The target was a BrnT family toxin from Pseudomonadota.

Target sequence: MYVMFDPVKDVANLAKHGVALSFAEALEWAESWVWMDVRRDYGEDRQCALVPNGQRLYFVAFVDRGEVRRVISLRKANQREVKIYVDNN

Starting binder sequence: SFLKRLLPRNEATQKEVHILKDEKELEEARAFLAFAISQLRRKIAELEADGEDDDEDEEFEEGSPAGRTLRMAFLIAALNRRYRRKIREARQ

Backbone model:
């Protein structure tokens, strides 16, 4: 699995969330909780995930095509999302 | 794979016994973790019941007792997922 991202979205993500999209490469994807993002019709199979890295949980929006994971946004998970991760154990 | 290379003609039998023993040990550990998670969830609910203005959109690292308990539950949940994955891999 190879992570990629749009450089414009990377700059925006860093400004908004304080995290570069490249950080998605360091996440513990094997321990993730993943679901389909059905908040709207994106014209693509957009997915969301809660993914740990050490003692912190992250929220990631992404699209997979083959072995390439295109990361759209990445931020620290909030308290509600941490509860979801715990509840879906 | 290392054990397969060292085992004689009974490699399949030894692998099956090893897998079953590992699966039982892993399942016992996972069951303990699941129980710990349920106890921590109950504790969190008790702590939050006293604070009706609890904001679920707050950042995870607030220093409240409920927040610290939730962090522990999160770490145990991540470990439980790792054990479940190892059990699935051992069955393949």
């Amino acid at each position: 699995m190879y992570v990629m991202f749009d450089p414009v979205k990377d700059v925006a993500n860093l400004a908004k969330h304080g995290v570069a999209l490249s950080f998605a490469e360091a996440l513990e994807w094997a321990e993730s909780w993943v679901w389909m993002d059905v908040r709207r019709d994106y014209g693509e199979d957009r997915q969301c995930a809660l993914v740990p890295n050490g003692q912190r949980l992250y929220f990631v929006a992404f699209v997979d095509r083959g072995e390439v994971r295109r990361v759209i946004s990445l931020r620290k998970a909030n308290q509600r999302e941490v509860k979801i991760y715990v509840d879906n154990n | 794979s290392f054990l397969k290379r060292l085992l004689p003609r009974n490699e399949a039998t030894q692998k099956e016994v090893h897998i079953l023993k590992d699966e039982k040990e892993l399942e016992e550990a996972r069951a303990f973790l699941a129980f710990a998670i349920s106890q921590l969830r109950r504790k969190i609910a008790e702590l939050e019941a006293d604070g009706e203005d609890d904001d679920e959109d707050e950042e995870f690292e607030e220093g409240s007792p409920a927040g610290r308990t939730l962090r522990m539950a999160f770490l145990i949940a991540a470990l439980n997922r790792r054990y479940r994955r190892k059990i699935r891999e051992a069955r393949q």

All structures and effects on binding described here were predicted by computation, and none was measured.

## Variant 1: F2R and E56S

Together, F2R and E56S raised predicted affinity over the starting binder. Position 2, in helix 1, had no stable target contact with either side chain. Loop residue Glu56 had lain against target Arg80 with a hydrogen bond between their backbones, whereas Ser56 only grazed target Gln79. Binder Arg71 gained a hydrogen bond to target Gln55, while binder Glu58 lost its backbone bond to target Gln79. Neither mutation could be credited alone, and both passed into the current lead.

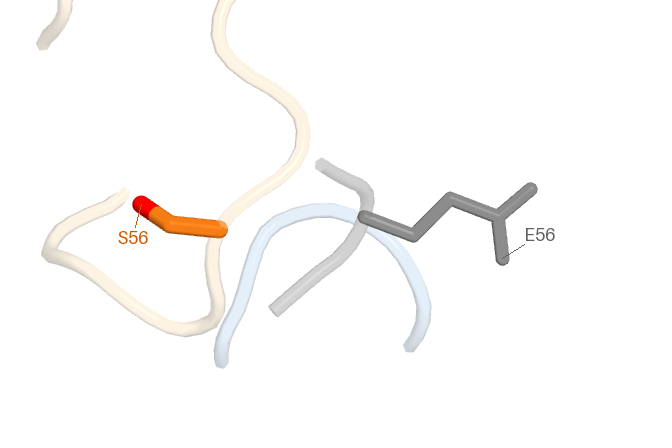
E56S, with the old binder overlaid on the new pose and no target residue near enough to draw; close-ups show old side chains in gray, new ones in orange and target residues in blue. Throughout, dashed lines are the polar contacts of just the one model drawn; a bond that most other predictions lack is treated as absent in the text.

## Variant 2: I37F and R81V

Combining I37F with R81V was predicted to impair binding. Ile37, in helix 2, had touched target Asn89. Arg81, in helix 3, had rested against target Glu31, Trp33 and Tyr85, hydrogen bonding to Tyr85 and the backbone of Asn88. The variant could not be placed reliably on the target. Valine was probably too short to replace arginine, although the bulkier Phe37 may also have contributed. Neither was kept.

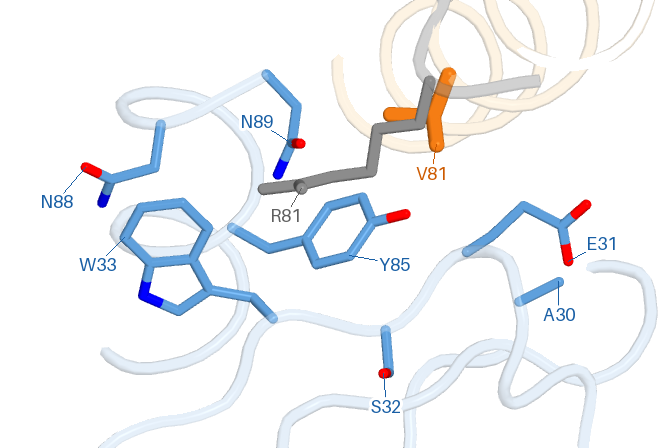
R81V with target Ala30, Glu31, Ser32, Trp33, Tyr85, Asn88 and Asn89.

## Variant 3: D50E and R71T

With D50E and R71T, predicted affinity fell, and the current lead stood. Asp50, in helix 2, had lacked a steady target partner, while Arg71, in helix 3, had hydrogen bonded to target Gln55. Threonine may have been unable to reach that far, but the modelled complex was uncertain and the two effects could not be separated.

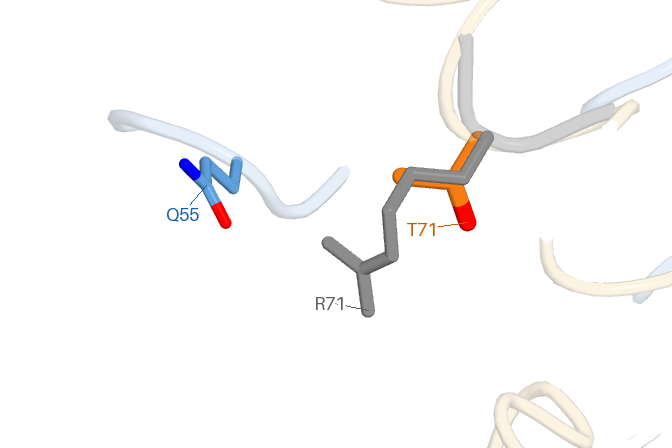
R71T with target Gln55.

## Variant 4: F60N and R81Y

The pair F60N and R81Y left predicted affinity about the same and was not adopted. In the binder loop, Asn60 gave up the phenylalanine's contact with target Val82. Tyr81 preserved the packing against target Glu31, Trp33 and Tyr85, extended it to Asn88 and Asn89, and hydrogen bonded to the backbones of Tyr85 and Asn88. Binder Arg82 lost a backbone bond to target Glu31. A large side chain with a polar tip thus seemed a workable substitute for Arg81.

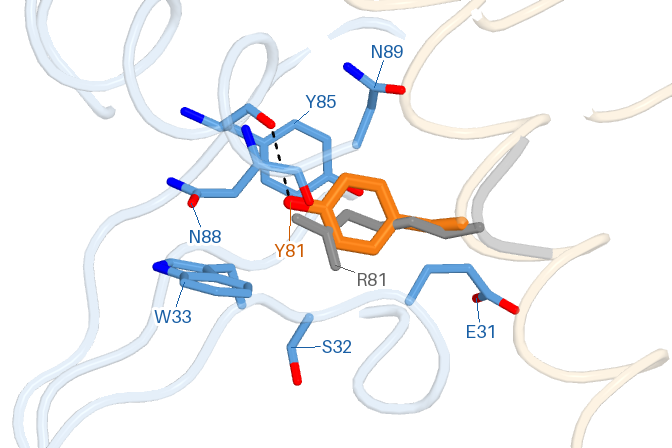
R81Y with target Glu31, Ser32, Trp33, Tyr85, Asn88 and Asn89.

## Variant 5: R85I

R85I lowered predicted affinity sharply and was discarded. Arg85, in helix 3, had leaned on target Ala30 and formed a salt bridge with Glu31. No trustworthy arrangement emerged for the variant, but a short, uncharged isoleucine could not supply that bridge, suggesting that the charge pair anchored this end of the helix.

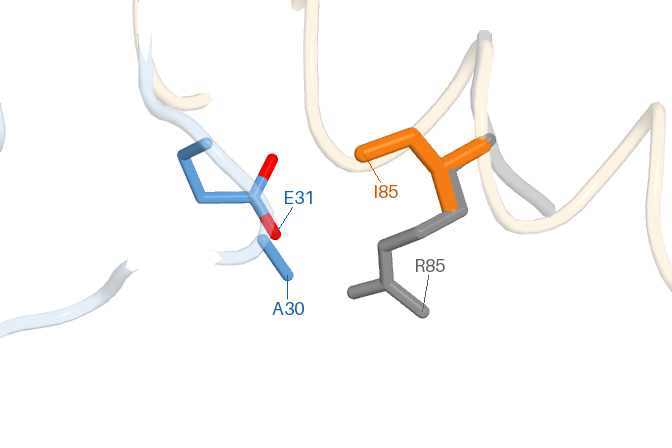
R85I, overlaid on the earlier design's pose, with target Ala30 and Glu31.

## Variant 6: A78Y

The mutation A78Y was predicted to impair binding. Ala78, in helix 3, had made only glancing contact with target Glu31 and Tyr85. With tyrosine, the binder's placement became uncertain, plausibly because the ring needed more room than the interface offered. Alanine stayed.

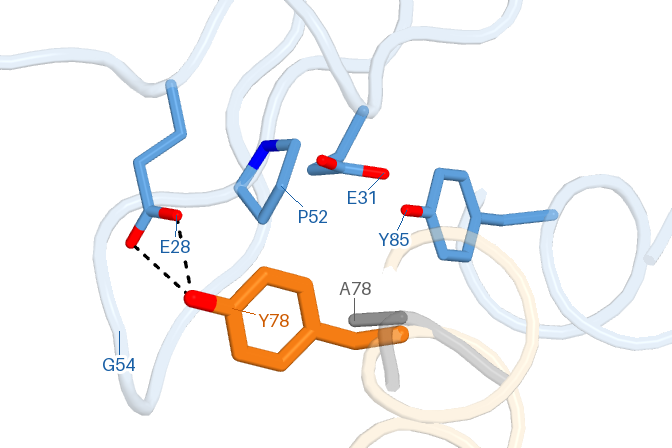
A78Y with target Glu28, Glu31, Pro52, Gly54 and Tyr85.

## Variant 7: R71Y and R81L

When R71Y accompanied R81L, predicted affinity fell steeply, and both were set aside. The binder's Arg71 had hydrogen bonded to target Gln55, and its Arg81 to target Tyr85 and Asn88. New contacts could not be assigned with confidence. Like valine, leucine lacked the reach and polar tip shared by arginine and tyrosine at position 81, a possible explanation that did not exclude harm from Tyr71.

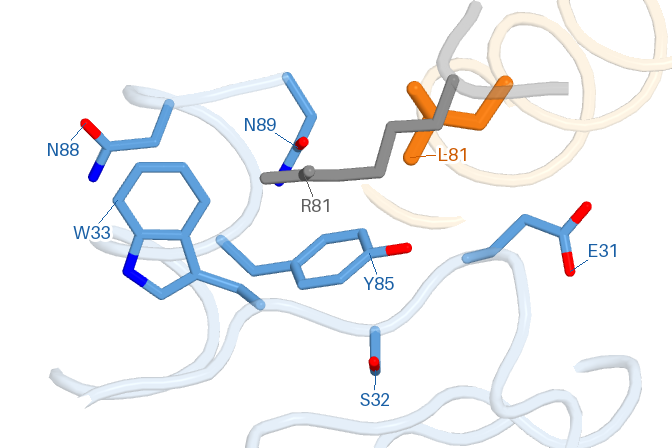
R81L with target Glu31, Ser32, Trp33, Tyr85, Asn88 and Asn89.

## Variant 8: D50A

D50A was predicted to improve binding and joined the current lead. Neither residue at this helix 2 position engaged the target consistently, and the loss of a backbone hydrogen bond from binder Arg82 to target Glu31 did not explain the gain. Alanine may have stabilized the helix, which it generally suits better than aspartate.

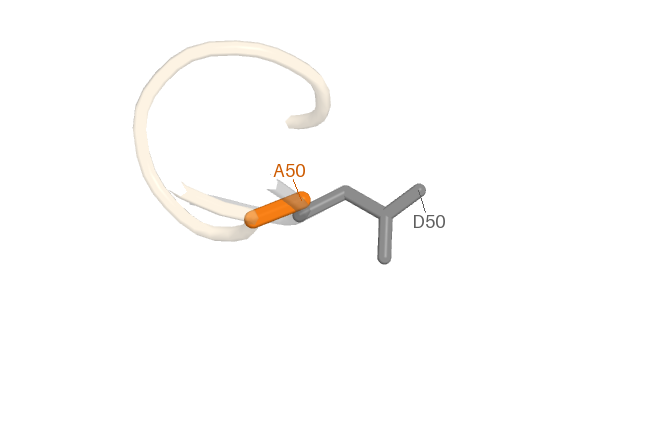
D50A, with no target residue close enough to draw.

## Variant 9: A78G

A78G brought a large fall in predicted affinity and was rejected. It removed the binder methyl group that had brushed target Glu31 and Tyr85, leaving no dependable model of the complex. Glycine's flexibility may also have loosened helix 3. Taken with A78Y, this suggested a need for a residue both small and favorable to a helix.

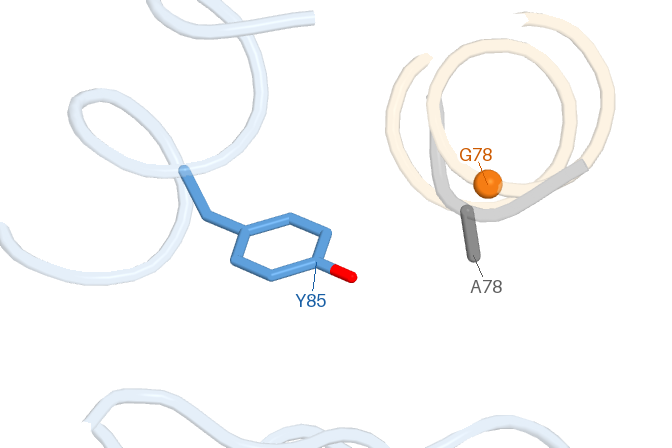
A78G with target Tyr85.

## Variant 10: A77L

A77L was predicted to impair binding severely, so the current lead was retained. Ala77, in helix 3, had nestled against target Tyr85 and Val86. Although leucine suited those hydrophobic neighbors chemically, its bulk probably held the helix away from them; the variant's position was too uncertain to confirm this.

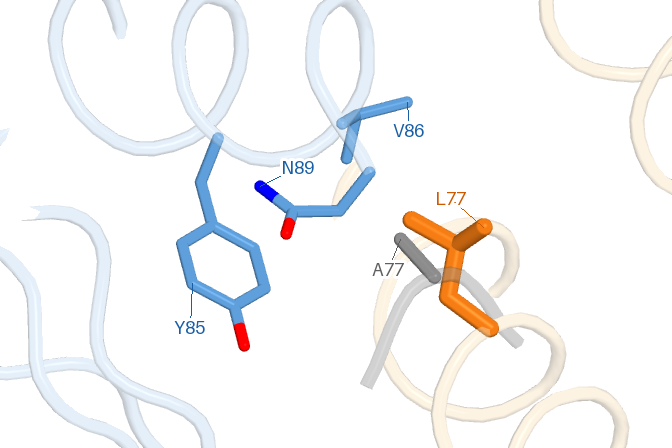
A77L with target Tyr85, Val86 and Asn89.

## Variant 11: P8A

With P8A, predicted affinity rose greatly, and this variant became the current lead. Neither Pro8 nor Ala8, in helix 1, made lasting contact with the target, but the interface shifted elsewhere. Binder Arg2 now lay against target Lys83 and Val86 and formed a salt bridge with Asp87. In helix 2, Arg41 lost its contact with target Val86 and its bridge to Asp87, and binder Glu48 lost its bridge to target Lys83. Removing a helix-breaking proline may have let helix 1 take over this surface.

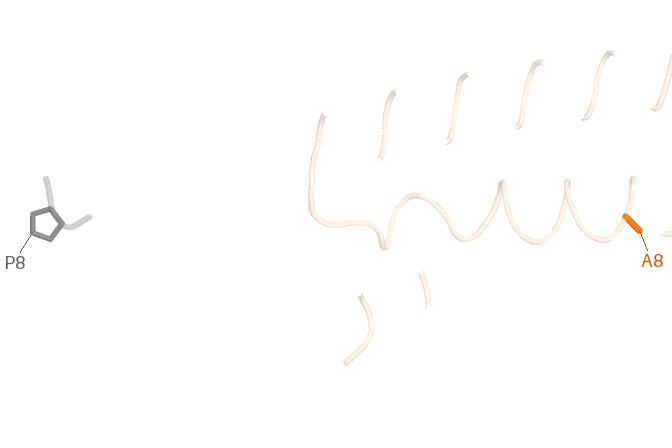
P8A, with the old binder overlaid on the new pose and no target residue near enough to show.

## Variant 12: E62V

E62V made little difference to predicted affinity and was not carried forward. Loop residue Glu62 had formed a salt bridge with target Arg56, whereas valine found no regular partner. Binder Leu70 also lost contact with target Gln79, and binder Arg71 its hydrogen bond to the target's Gln55 backbone. These interactions appeared dispensable, the bridge perhaps because it came from a flexible loop.

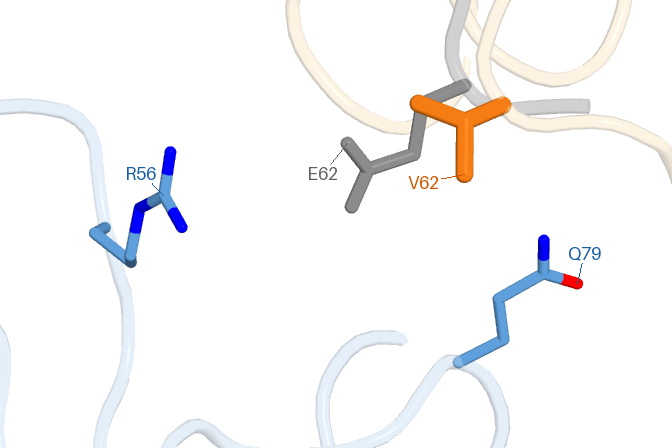
E62V with target Arg56 and Gln79.

## Variant 13: F60N

With F60N alone, predicted affinity held roughly steady. Binder Asn60 retained the backbone hydrogen bond to target Gln79 but lost the ring's packing against Gln79 and Lys83. The aromatic side chain therefore seemed to contribute little, though Phe60 remained in the current lead.

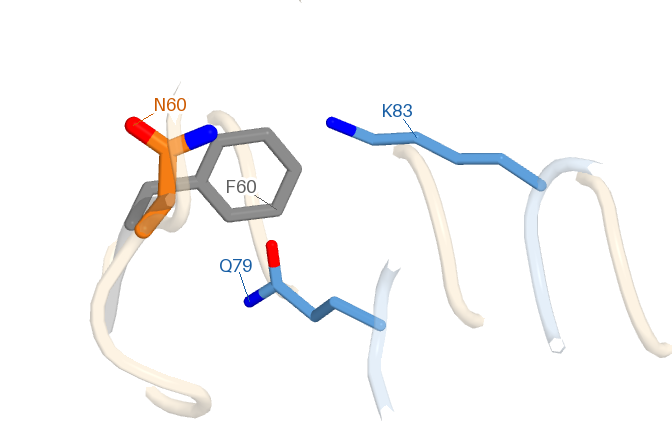
F60N with target Gln79 and Lys83.

## Variant 14: F60I and L70Q

Pairing F60I with L70Q was predicted to impair binding greatly, and neither was retained. Binder Ile60, like Asn60, kept only the backbone bond to target Gln79. In helix 3, Leu70 had covered target Gln79, Val82 and Lys83, but Gln70 met only Val82. Binder Arg71 also lost its bond to the target's Gln55 backbone. Since similar losses at position 60 had been tolerated, replacing hydrophobic leucine with polar glutamine was the likelier cause, although L70Q was never tested alone.

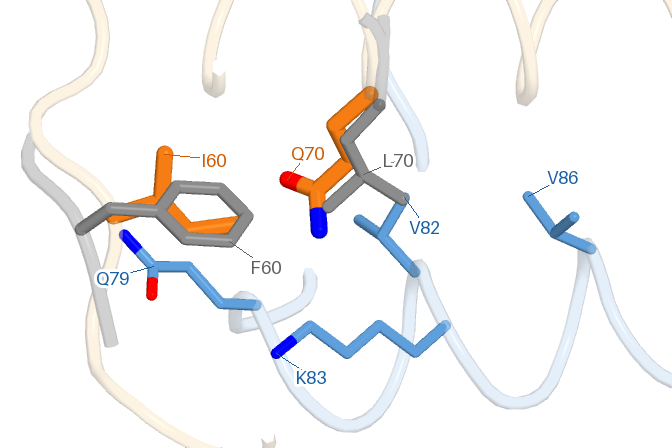
L70Q and F60I with target Gln79, Val82, Lys83 and Val86.

## Variant 15: F74Y

After F74Y, predicted affinity was essentially unchanged. Phe74, in helix 3, had sat among target Pro52, Gln55, Arg56, Leu57, Val82 and Tyr85. Tyrosine kept these contacts except Pro52 and added hydrogen bonds to the target backbone at Gly54 and Arg56. Those bonds may merely have repaid the cost of taking the hydroxyl out of water. Phenylalanine was kept.

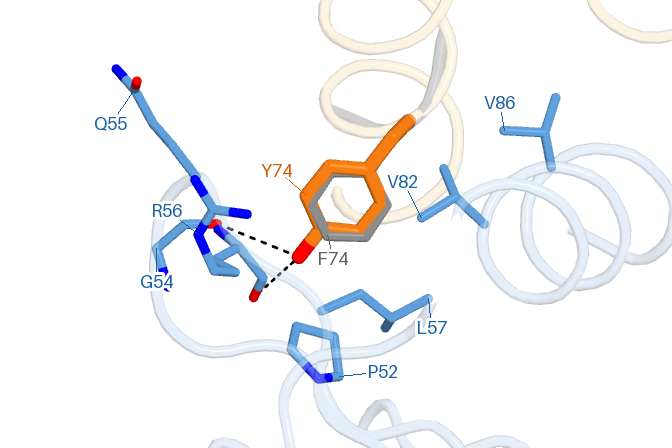
F74Y with target Pro52, Gly54, Gln55, Arg56, Leu57, Val82 and Val86.

## Variant 16: F32Q

F32Q raised predicted affinity and entered the current lead. Neither side chain at this helix 2 position had a persistent target contact. Elsewhere, binder Arg81 gained packing against target Tyr85 and exchanged hydrogen bonds to the backbones of Glu31 and Ser32 for one to that of Asn88. Binder Asn80 moved its hydrogen bond from the backbone of target Asn89 to the side chain. The benefit was presumably indirect, and the contacts did not reveal how it arose.

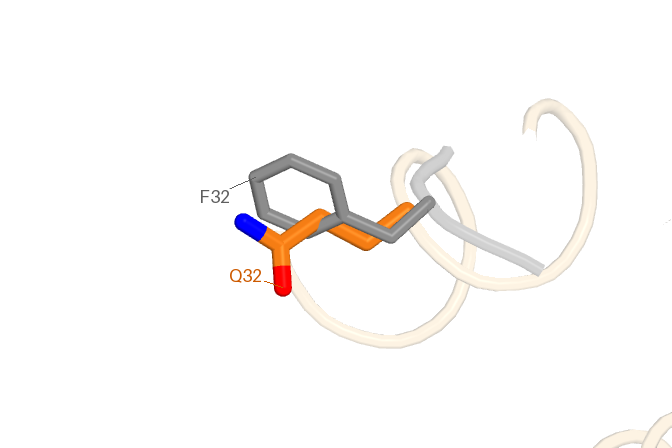
F32Q, with no target residue close enough to show.

## The resulting design

The best design carried F2R, P8A, F32Q, D50A and E56S, and its predicted affinity stood far above that of the starting binder.

Final sequence: SRLKRLLARNEATQKEVHILKDEKELEEARAQLAFAISQLRRKIAELEAAGEDDDSDEEFEEGSPAGRTLRMAFLIAALNRRYRRKIREARQ

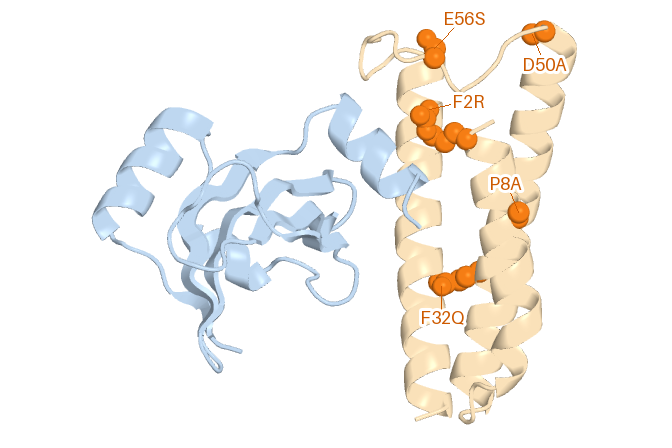
The whole final complex, with the target pale blue, the binder pale orange and side chains that differ from the start as orange spheres.

The predictions favored an interface built on binder helix 3. It worked best with hydrophobic Leu70 against target Val82 and Lys83, an aromatic ring at binder position 74, and alanines at 77 and 78 facing target Tyr85. Binder position 81 appeared to need a large, hydrogen-bonding side chain, arginine or tyrosine, and position 85 an arginine to pair with target Glu31. In helix 1, alanine at position 8 was favored over proline, with Arg2, Arg5 and Arg9 engaging the target around Asp87 in the final model.

Binder loop positions 60 and 62 tolerated substitution, while Gln32 and Ala50 helped without steady target contact. The predictions argued against bulk at binder positions 77 and 78, glycine at 78 and isoleucine at 85. Less certainly, because these mutations came paired with others, they also disfavored a polar residue at 70, replacement of Arg71, and shorter aliphatic side chains at 81.